# Side-chain changes in a nanobody against a BTB domain-containing protein

The target was a BTB domain-containing protein from Euteleostomi.

Target sequence: MSGESVVSSAVPAAATRTTSFKGASPSSKYVKLNIGGALYYTTMQTLTKQDTMLKAMFSGRMEVLTDSEGWILIDRCGKHFGTILNYLRDGAVPLPESRREIEELLAEAKYYLVQGLVDECQAALQPNVAQAGPGRVFLHLSW

Starting nanobody, numbered sequentially along the chain: QVQLVESGGGLVQPGRSLRLSCAASGYTGTFLLMAWYRQAPGKQRELVASITIYGRTNYADSVKGRFTISRDNGKNTVYLQMNSLKPEDTAVYYCNVIPPDYWGQGTQVTVSS

This is the structural model for those sequences.
Amino acid sequence: MSGESVVSSAVPAAATRTTSFKGASPSSKYVKLNIGGALYYTTMQTLTKQDTMLKAMFSGRMEVLTDSEGWILIDRCGKHFGTILNYLRDGAVPLPESRREIEELLAEAKYYLVQGLVDECQAALQPNVAQAGPGRVFLHLSW
Amino acid sequence: QVQLVESGGGLVQPGRSLRLSCAASGYTGTFLLMAWYRQAPGKQRELVASITIYGRTNYADSVKGRFTISRDNGKNTVYLQMNSLKPEDTAVYYCNVIPPDYWGQGTQVTVSS
């Protein structure tokens, strides 16, 4: 049995199981997530707080891949998943400073259907935005 | 109040096709996720196919290549084209949408000779 979760573009059948996740008391239990090799712990309460794809995955309606150690496997880049989780928790996050990172976050927000975050990222990427930084969006006066 | 109405179910012979529709009424927004689930007698409800507002689709392994999900956002309607039907596809098929999280009443699909 591996001591680490292994995530690749091809998940080995012997190392994973598809299960319907059953809801439990959400406030006191951590869920273990492996997002493209990035490891996250969070609560069921956080994952189901907003009407997103994560709520559908973790409300027992969709089957999820799990490994033998109980890690739930999602074949996505995990770089921005912490930001996704904080958006679910707080309803807002500071956006990354660079345009490239905002585009990466936008792709993940679309994948998980976190529509409020999608809207914020799209607004920050418009050509008339002077700077996309934490907690601030500026518009060029030429508009 | 949102209401989801499935249609298109029925009794068909193996190898034939059916097209399911699910139309939503009472909702003025656009659903982020629309999906078809099915439940055979004595079994747990399972995801068959889903489609996001951005067009990304997902299918159960048992239906890949045979079923196609699509949606018409202007009509708040999701479709499931079911080709090459097998007896194992016999189930009640349910429409689901998010947000809000609503379910249809289900439509019976029976595949038998």

All structures and binding outcomes were computed by structure prediction rather than measured.

## Step 1: R56I and N96F

Under R56I and N96F, predicted binding was essentially unaffected, and the starting design remained the parent. In CDR2, isoleucine gave up the arginine's contact with target Y111, while in CDR3 phenylalanine rested against target R61, which asparagine had only grazed. These effects may have cancelled, or both may have been small.

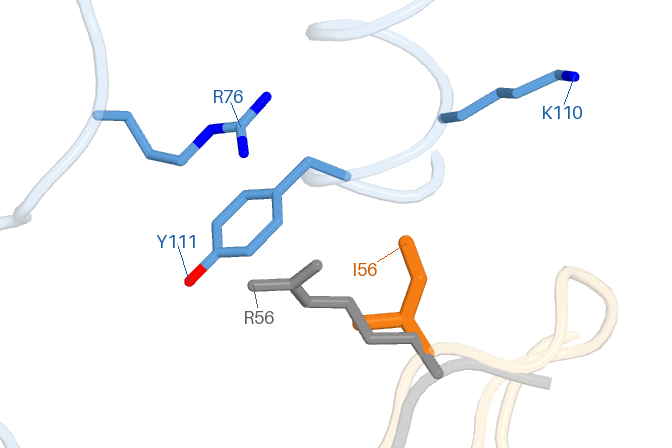
R56I beside target R76, K110 and Y111, with the old side chain gray, the new one orange and target residues blue. Each close-up shows one of several predicted models, with close polar atoms joined by dashes; a bond that most other predictions lack is treated as absent in the text.

## Step 2: Y54K and P99I

Compared with the parent, the binder carrying Y54K and P99I showed a loss of predicted affinity and could not be placed reliably. Y54 in CDR2 had lain against target K110 and L113 and hydrogen-bonded to Q115, while P99 in CDR3 had touched target D51. Lysine may have been repelled by K110, and removing proline may have loosened CDR3.

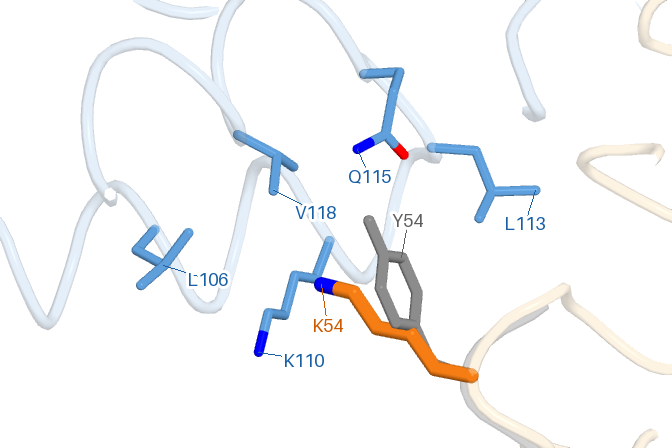
Y54K overlaid on the parent's pose, near target K110, L113 and Q115.

## Step 3: Y54S and R56F

Y54S with R56F was likely detrimental to binding, and the binder's position became uncertain. Serine retained a hydroxyl but probably lacked the reach to replace tyrosine against target L113 and Q115. Phenylalanine's effect at the target Y111 contact could not be separated from this.

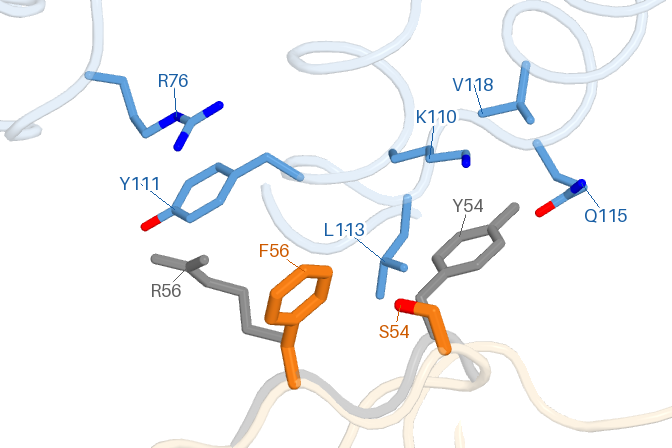
Y54S and R56F overlaid on the parent's pose, near target K110, Y111, L113 and Q115.

## Step 4: T28S and Y54L

The T28S and Y54L changes compromised predicted affinity, leaving no dependable model of the complex. T28 in CDR1 had made no stable contact, so Y54L was the likelier cause. Leucine is hydrophobic but offers neither a flat ring nor a hydrogen bond to target Q115.

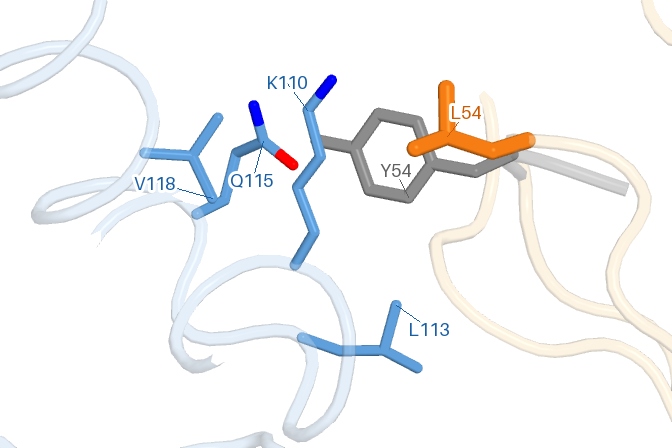
Y54L overlaid on the parent's pose, near target K110, L113 and Q115.

## Step 5: N96D and D101W

In terms of predicted binding, N96D with D101W was a large improvement, and this design became the parent. The salt bridge to target R61 moved within CDR3, from D101 to the new D96. W101 lay against target K55, A56 and R61 and hydrogen-bonded to D51. In CDR1, L33 gained contact with target M53, while L32 left target L113.

The changes appeared complementary, with one preserving the charge pair and the other adding a broad aromatic surface, although neither was tested alone here.

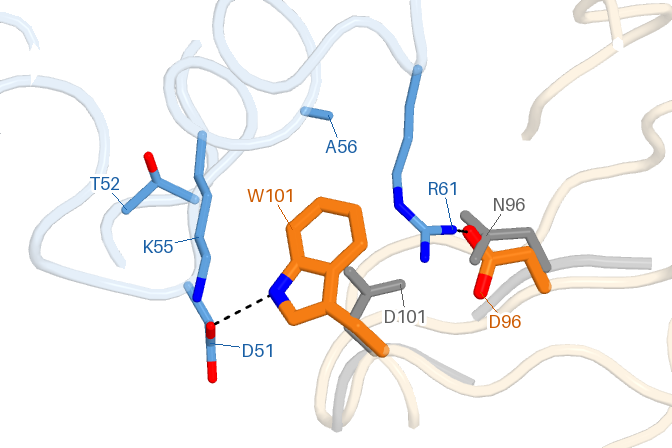
N96D and D101W among target D51, K55, A56 and R61.

## Step 6: R56D and W101Q

Under R56D and W101Q, predicted binding was far worse, with no trustworthy placement. The parent's R56 had touched target Y111 and hydrogen-bonded to its backbone, which a short aspartate was unlikely to reproduce. Glutamine could still form hydrogen bonds but lacked the ring that had covered target K55, A56 and R61.

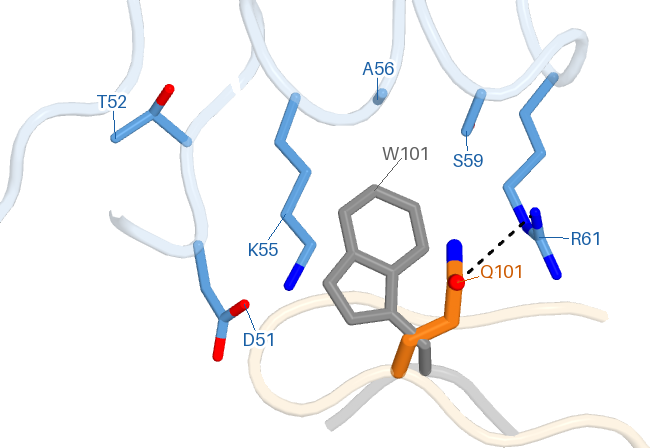
W101Q near target D51, K55, A56 and R61.

## Step 7: Y54G and R56S

Relative to the parent, the binder carrying Y54G and R56S showed a large loss of predicted affinity, and its orientation was unresolved. Both changes removed bulk from CDR2, presumably leaving little to meet target K110, Y111, L113 and Q115.

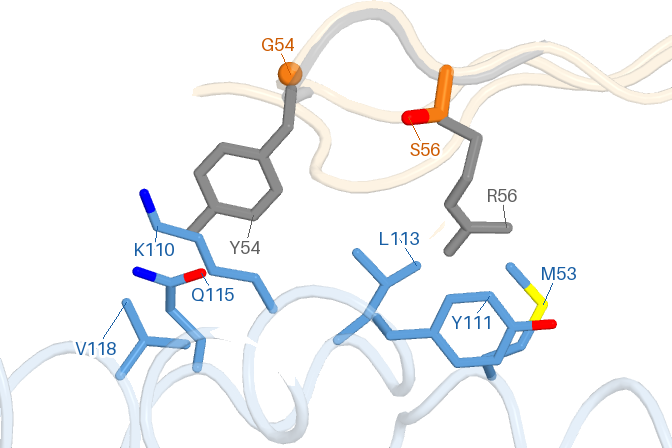
Y54G and R56S overlaid on the parent's pose, near target K110, Y111, L113 and Q115.

## Step 8: Y54E and R56H

Y54E with R56H was likely very detrimental to binding, and no reliable complex emerged. Any attraction between glutamate and target K110 apparently failed to compensate for the missing tyrosine ring, for histidine's shorter reach toward the target Y111 backbone, or for both.

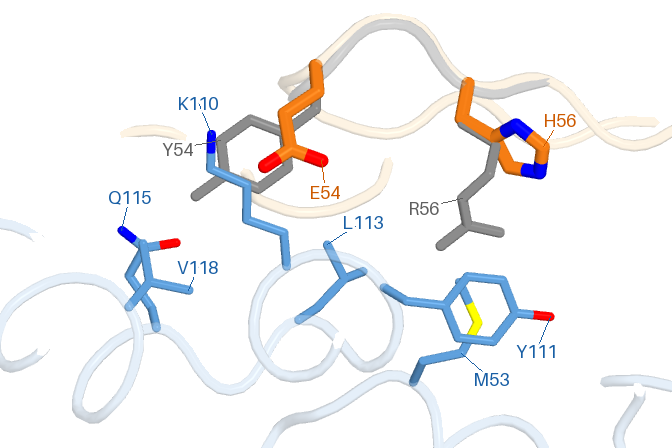
Y54E and R56H overlaid on the parent's pose, near target K110, Y111, L113 and Q115.

## Step 9: Y54D

The Y54D change severely compromised predicted affinity and left the binding mode undefined. Made alone, it showed that replacing this tyrosine could suffice to disrupt the modelled interface. A small, charged aspartate probably could not cover target L113 and the aliphatic stem of K110 while also reaching Q115.

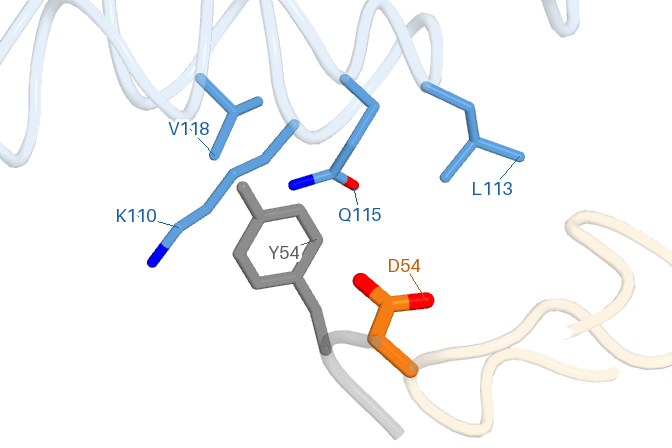
Y54D near target K110, L113, Q115 and V118.

## Step 10: I98W

In terms of predicted binding, I98W was an improvement, and it joined N96D and D101W in the parent. Isoleucine in CDR3 had merely brushed target A56, whereas tryptophan spread across target D51, T52, K55 and A56, where a loop meets a helix. The larger ring plausibly filled underused space.

The binder also shifted, bringing L32 against target D51 and Y54 against target V118. W101 exchanged its hydrogen bond with target D51 for one with S59. There were apparent costs: framework Y37 lost its packing against target R61, and R56 lost its hydrogen bond to target Y111 and approached the like-charged target R76.

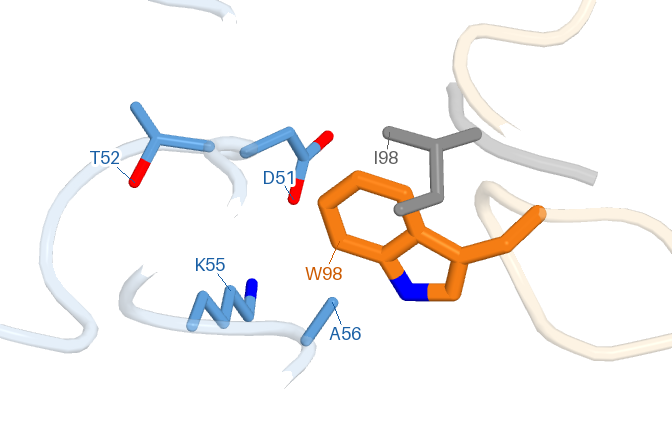
I98W against target D51, T52, K55 and A56.

## Step 11: L33R and W101E

Under L33R and W101E, predicted binding was far worse, and the binder could not be positioned with confidence. Arginine introduced a charge where L33 had lightly touched the nonpolar target residues M53 and M62. Glutamate might have paired with target R61, but it removed the ring lying against S59 and R61. Either change could have been responsible.

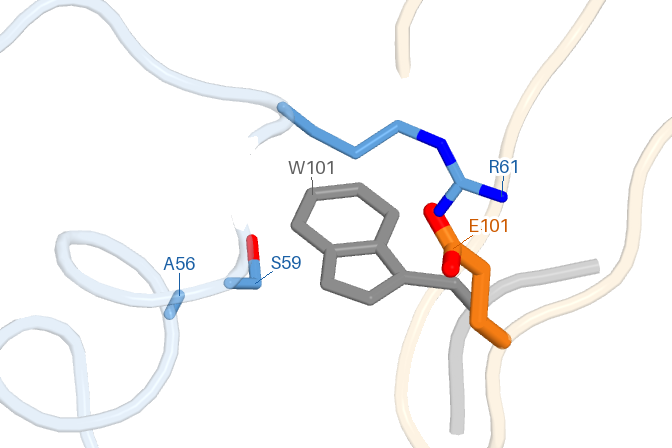
W101E overlaid on the parent's pose, near target A56, S59 and R61.

## Step 12: L33M and P99V

Compared with the parent, the binder carrying L33M and P99V showed a large loss of predicted affinity. M33 reached target L113 and V99 preserved the contact with target D51, but the binder moved. L32 and W98 left target D51 for L113 and M53 respectively, Y54 lost target V118, and W101 gained target A56. These exchanges did not readily explain so large a decline.

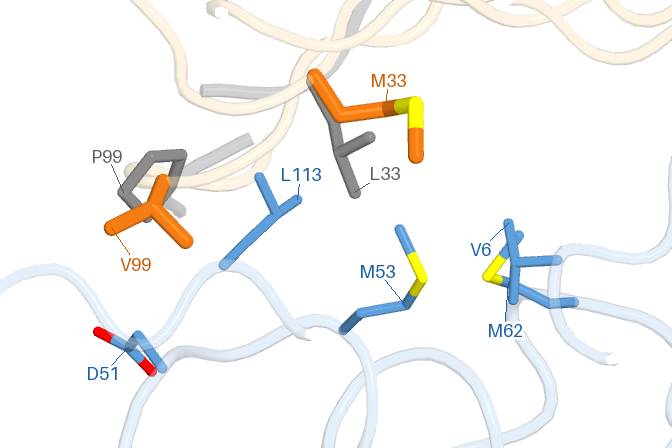
L33M and P99V near target D51, M53, M62 and L113, with the parent overlaid on the new pose.

## Step 13: Y54F and P99Y

Y54F with P99Y was likely very detrimental to binding, yielding no credible arrangement of the complex. Phenylalanine kept the ring but lacked the hydroxyl that probably bonded to target Q115. Tyrosine simultaneously replaced a compact, rigid proline beside target D51, so the hydroxyl's importance remained unproven.

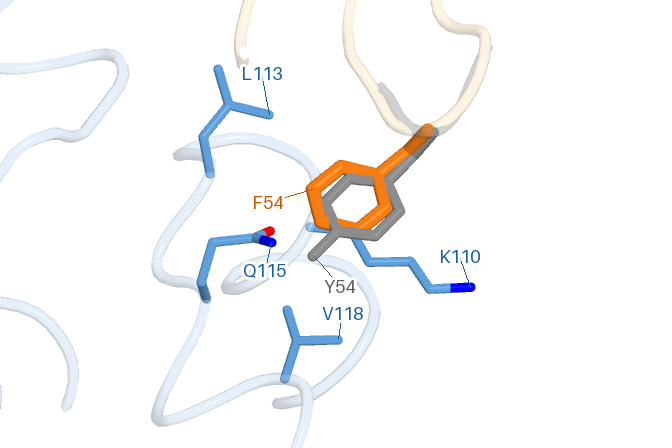
Y54F overlaid on the parent's pose, near target K110, L113, Q115 and V118.

## Step 14: L32F

The L32F change sharply compromised predicted affinity, and the binder's placement became unreliable. Leucine had touched both target D51 and Q115, linking the patches engaged by CDR3 and CDR2. A larger, less adaptable ring may not have fitted between them.

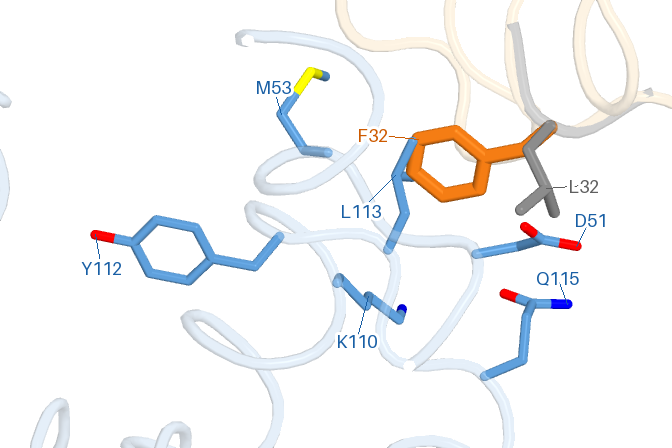
L32F overlaid on the parent's pose, near target D51, L113 and Q115.

## Step 15: W98F and W101D

In terms of predicted binding, W98F with W101D was a setback. F98 retained target D51, K55 and A56 but lost T52, and D101 restored a salt bridge to target R61 while giving up S59. As the binder shifted, L32 moved from target D51 to L113. The extra charge pair apparently did not repay the lost aromatic surface.

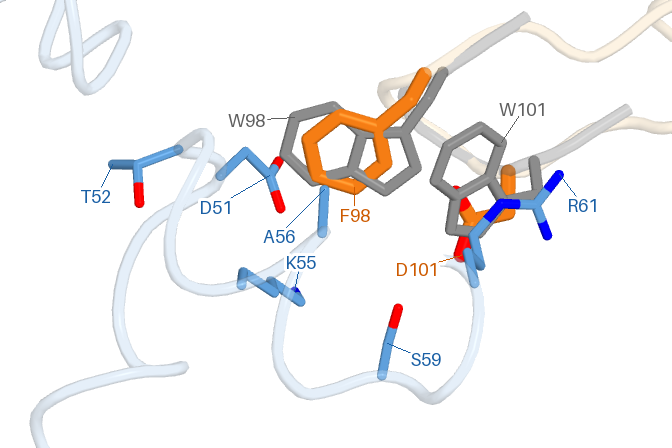
W98F and W101D among target D51, T52, K55, A56, S59 and R61.

## Step 16: L33F and W101T

Under L33F and W101T, predicted binding was worse. F33 lay against target R61 and T101 hydrogen-bonded to it, but the contact with target S59 disappeared. The binder moved, with L32 gaining target L113, W98 gaining R61 and framework W103 losing it. The new contacts around R61 seemed a poor substitute for the parent's arrangement.

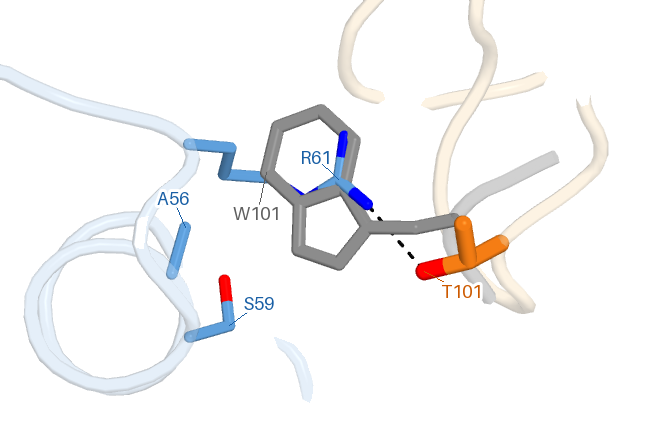
W101T near target A56, S59 and R61.

## Step 17: W101N

Relative to the parent, the binder carrying W101N showed a loss of predicted affinity. Asparagine lost target S59 and only skimmed R61. In the shifted complex, W98 reached R61, but Y37 lost its hydrogen bond to that residue's backbone and W103 lost contact with it. L32 again traded target D51 for L113. This single change suggested that W101 also helped to hold neighbouring contacts in place.

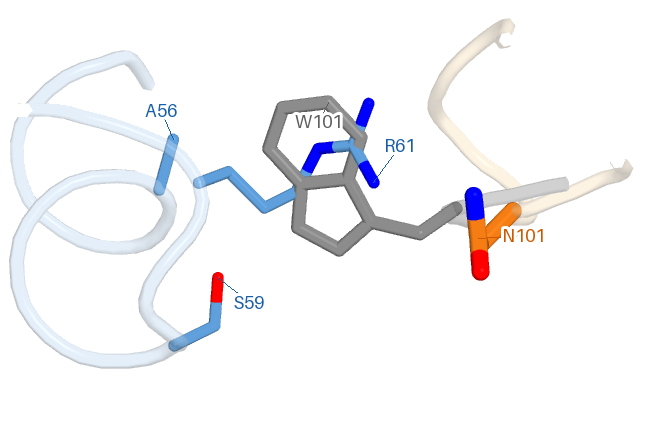
W101N near target A56, S59 and R61.

## Step 18: T52N and P99K

T52N with P99K was likely very detrimental to binding, and the complex could not be modelled reliably. The binder's T52, in CDR2, had touched target L113, which the more polar asparagine may have suited less well. Lysine offered a charge complementary to target D51 but sacrificed proline's rigidity.

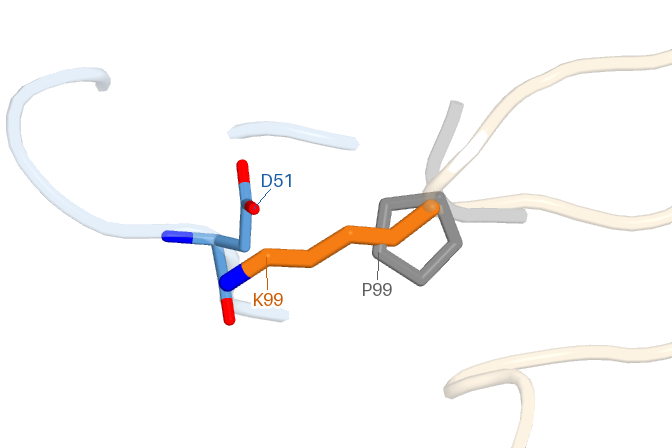
P99K overlaid on the parent's pose, near target D51.

## The final design and the target's preferences

The best design came from step 10 and carried N96D, I98W and D101W. Its interface was modelled with confidence, and its predicted binding was far better than that of the starting nanobody.

Final sequence: QVQLVESGGGLVQPGRSLRLSCAASGYTGTFLLMAWYRQAPGKQRELVASITIYGRTNYADSVKGRFTISRDNGKNTVYLQMNSLKPEDTAVYYCDVWPPWYWGQGTQVTVSS

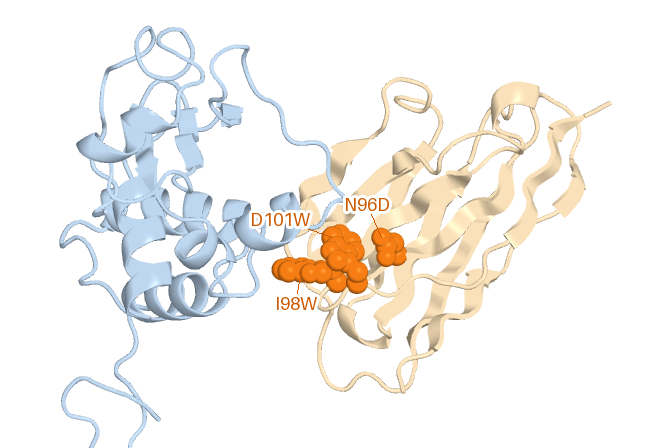
The final complex, with the target pale blue, the binder pale orange and the changed side chains as orange spheres.

The predictions favored large aromatic side chains in CDR3, with W98 covering target D51, T52, K55 and A56, and W101 meeting target S59 and R61. They also favored surrounding R61 with an acidic partner at binder position 96 and the framework residues Y37 and W103, although the contribution of D96 was never isolated.

On the patch formed by target K110, L113, Q115 and V118, the predictions favored tyrosine at binder position 54, probably for its combined ring and hydroxyl. Leucine was preferred to phenylalanine at binder position 32. The binder's L33, T52 and P99 appeared worth retaining, though they were only changed in pairs, and R56 was replaceable in one pairing.

The changes to avoid were replacing Y54, enlarging L32 to a ring, and exchanging W101 for a smaller polar or acidic residue, even one able to bond with target R61.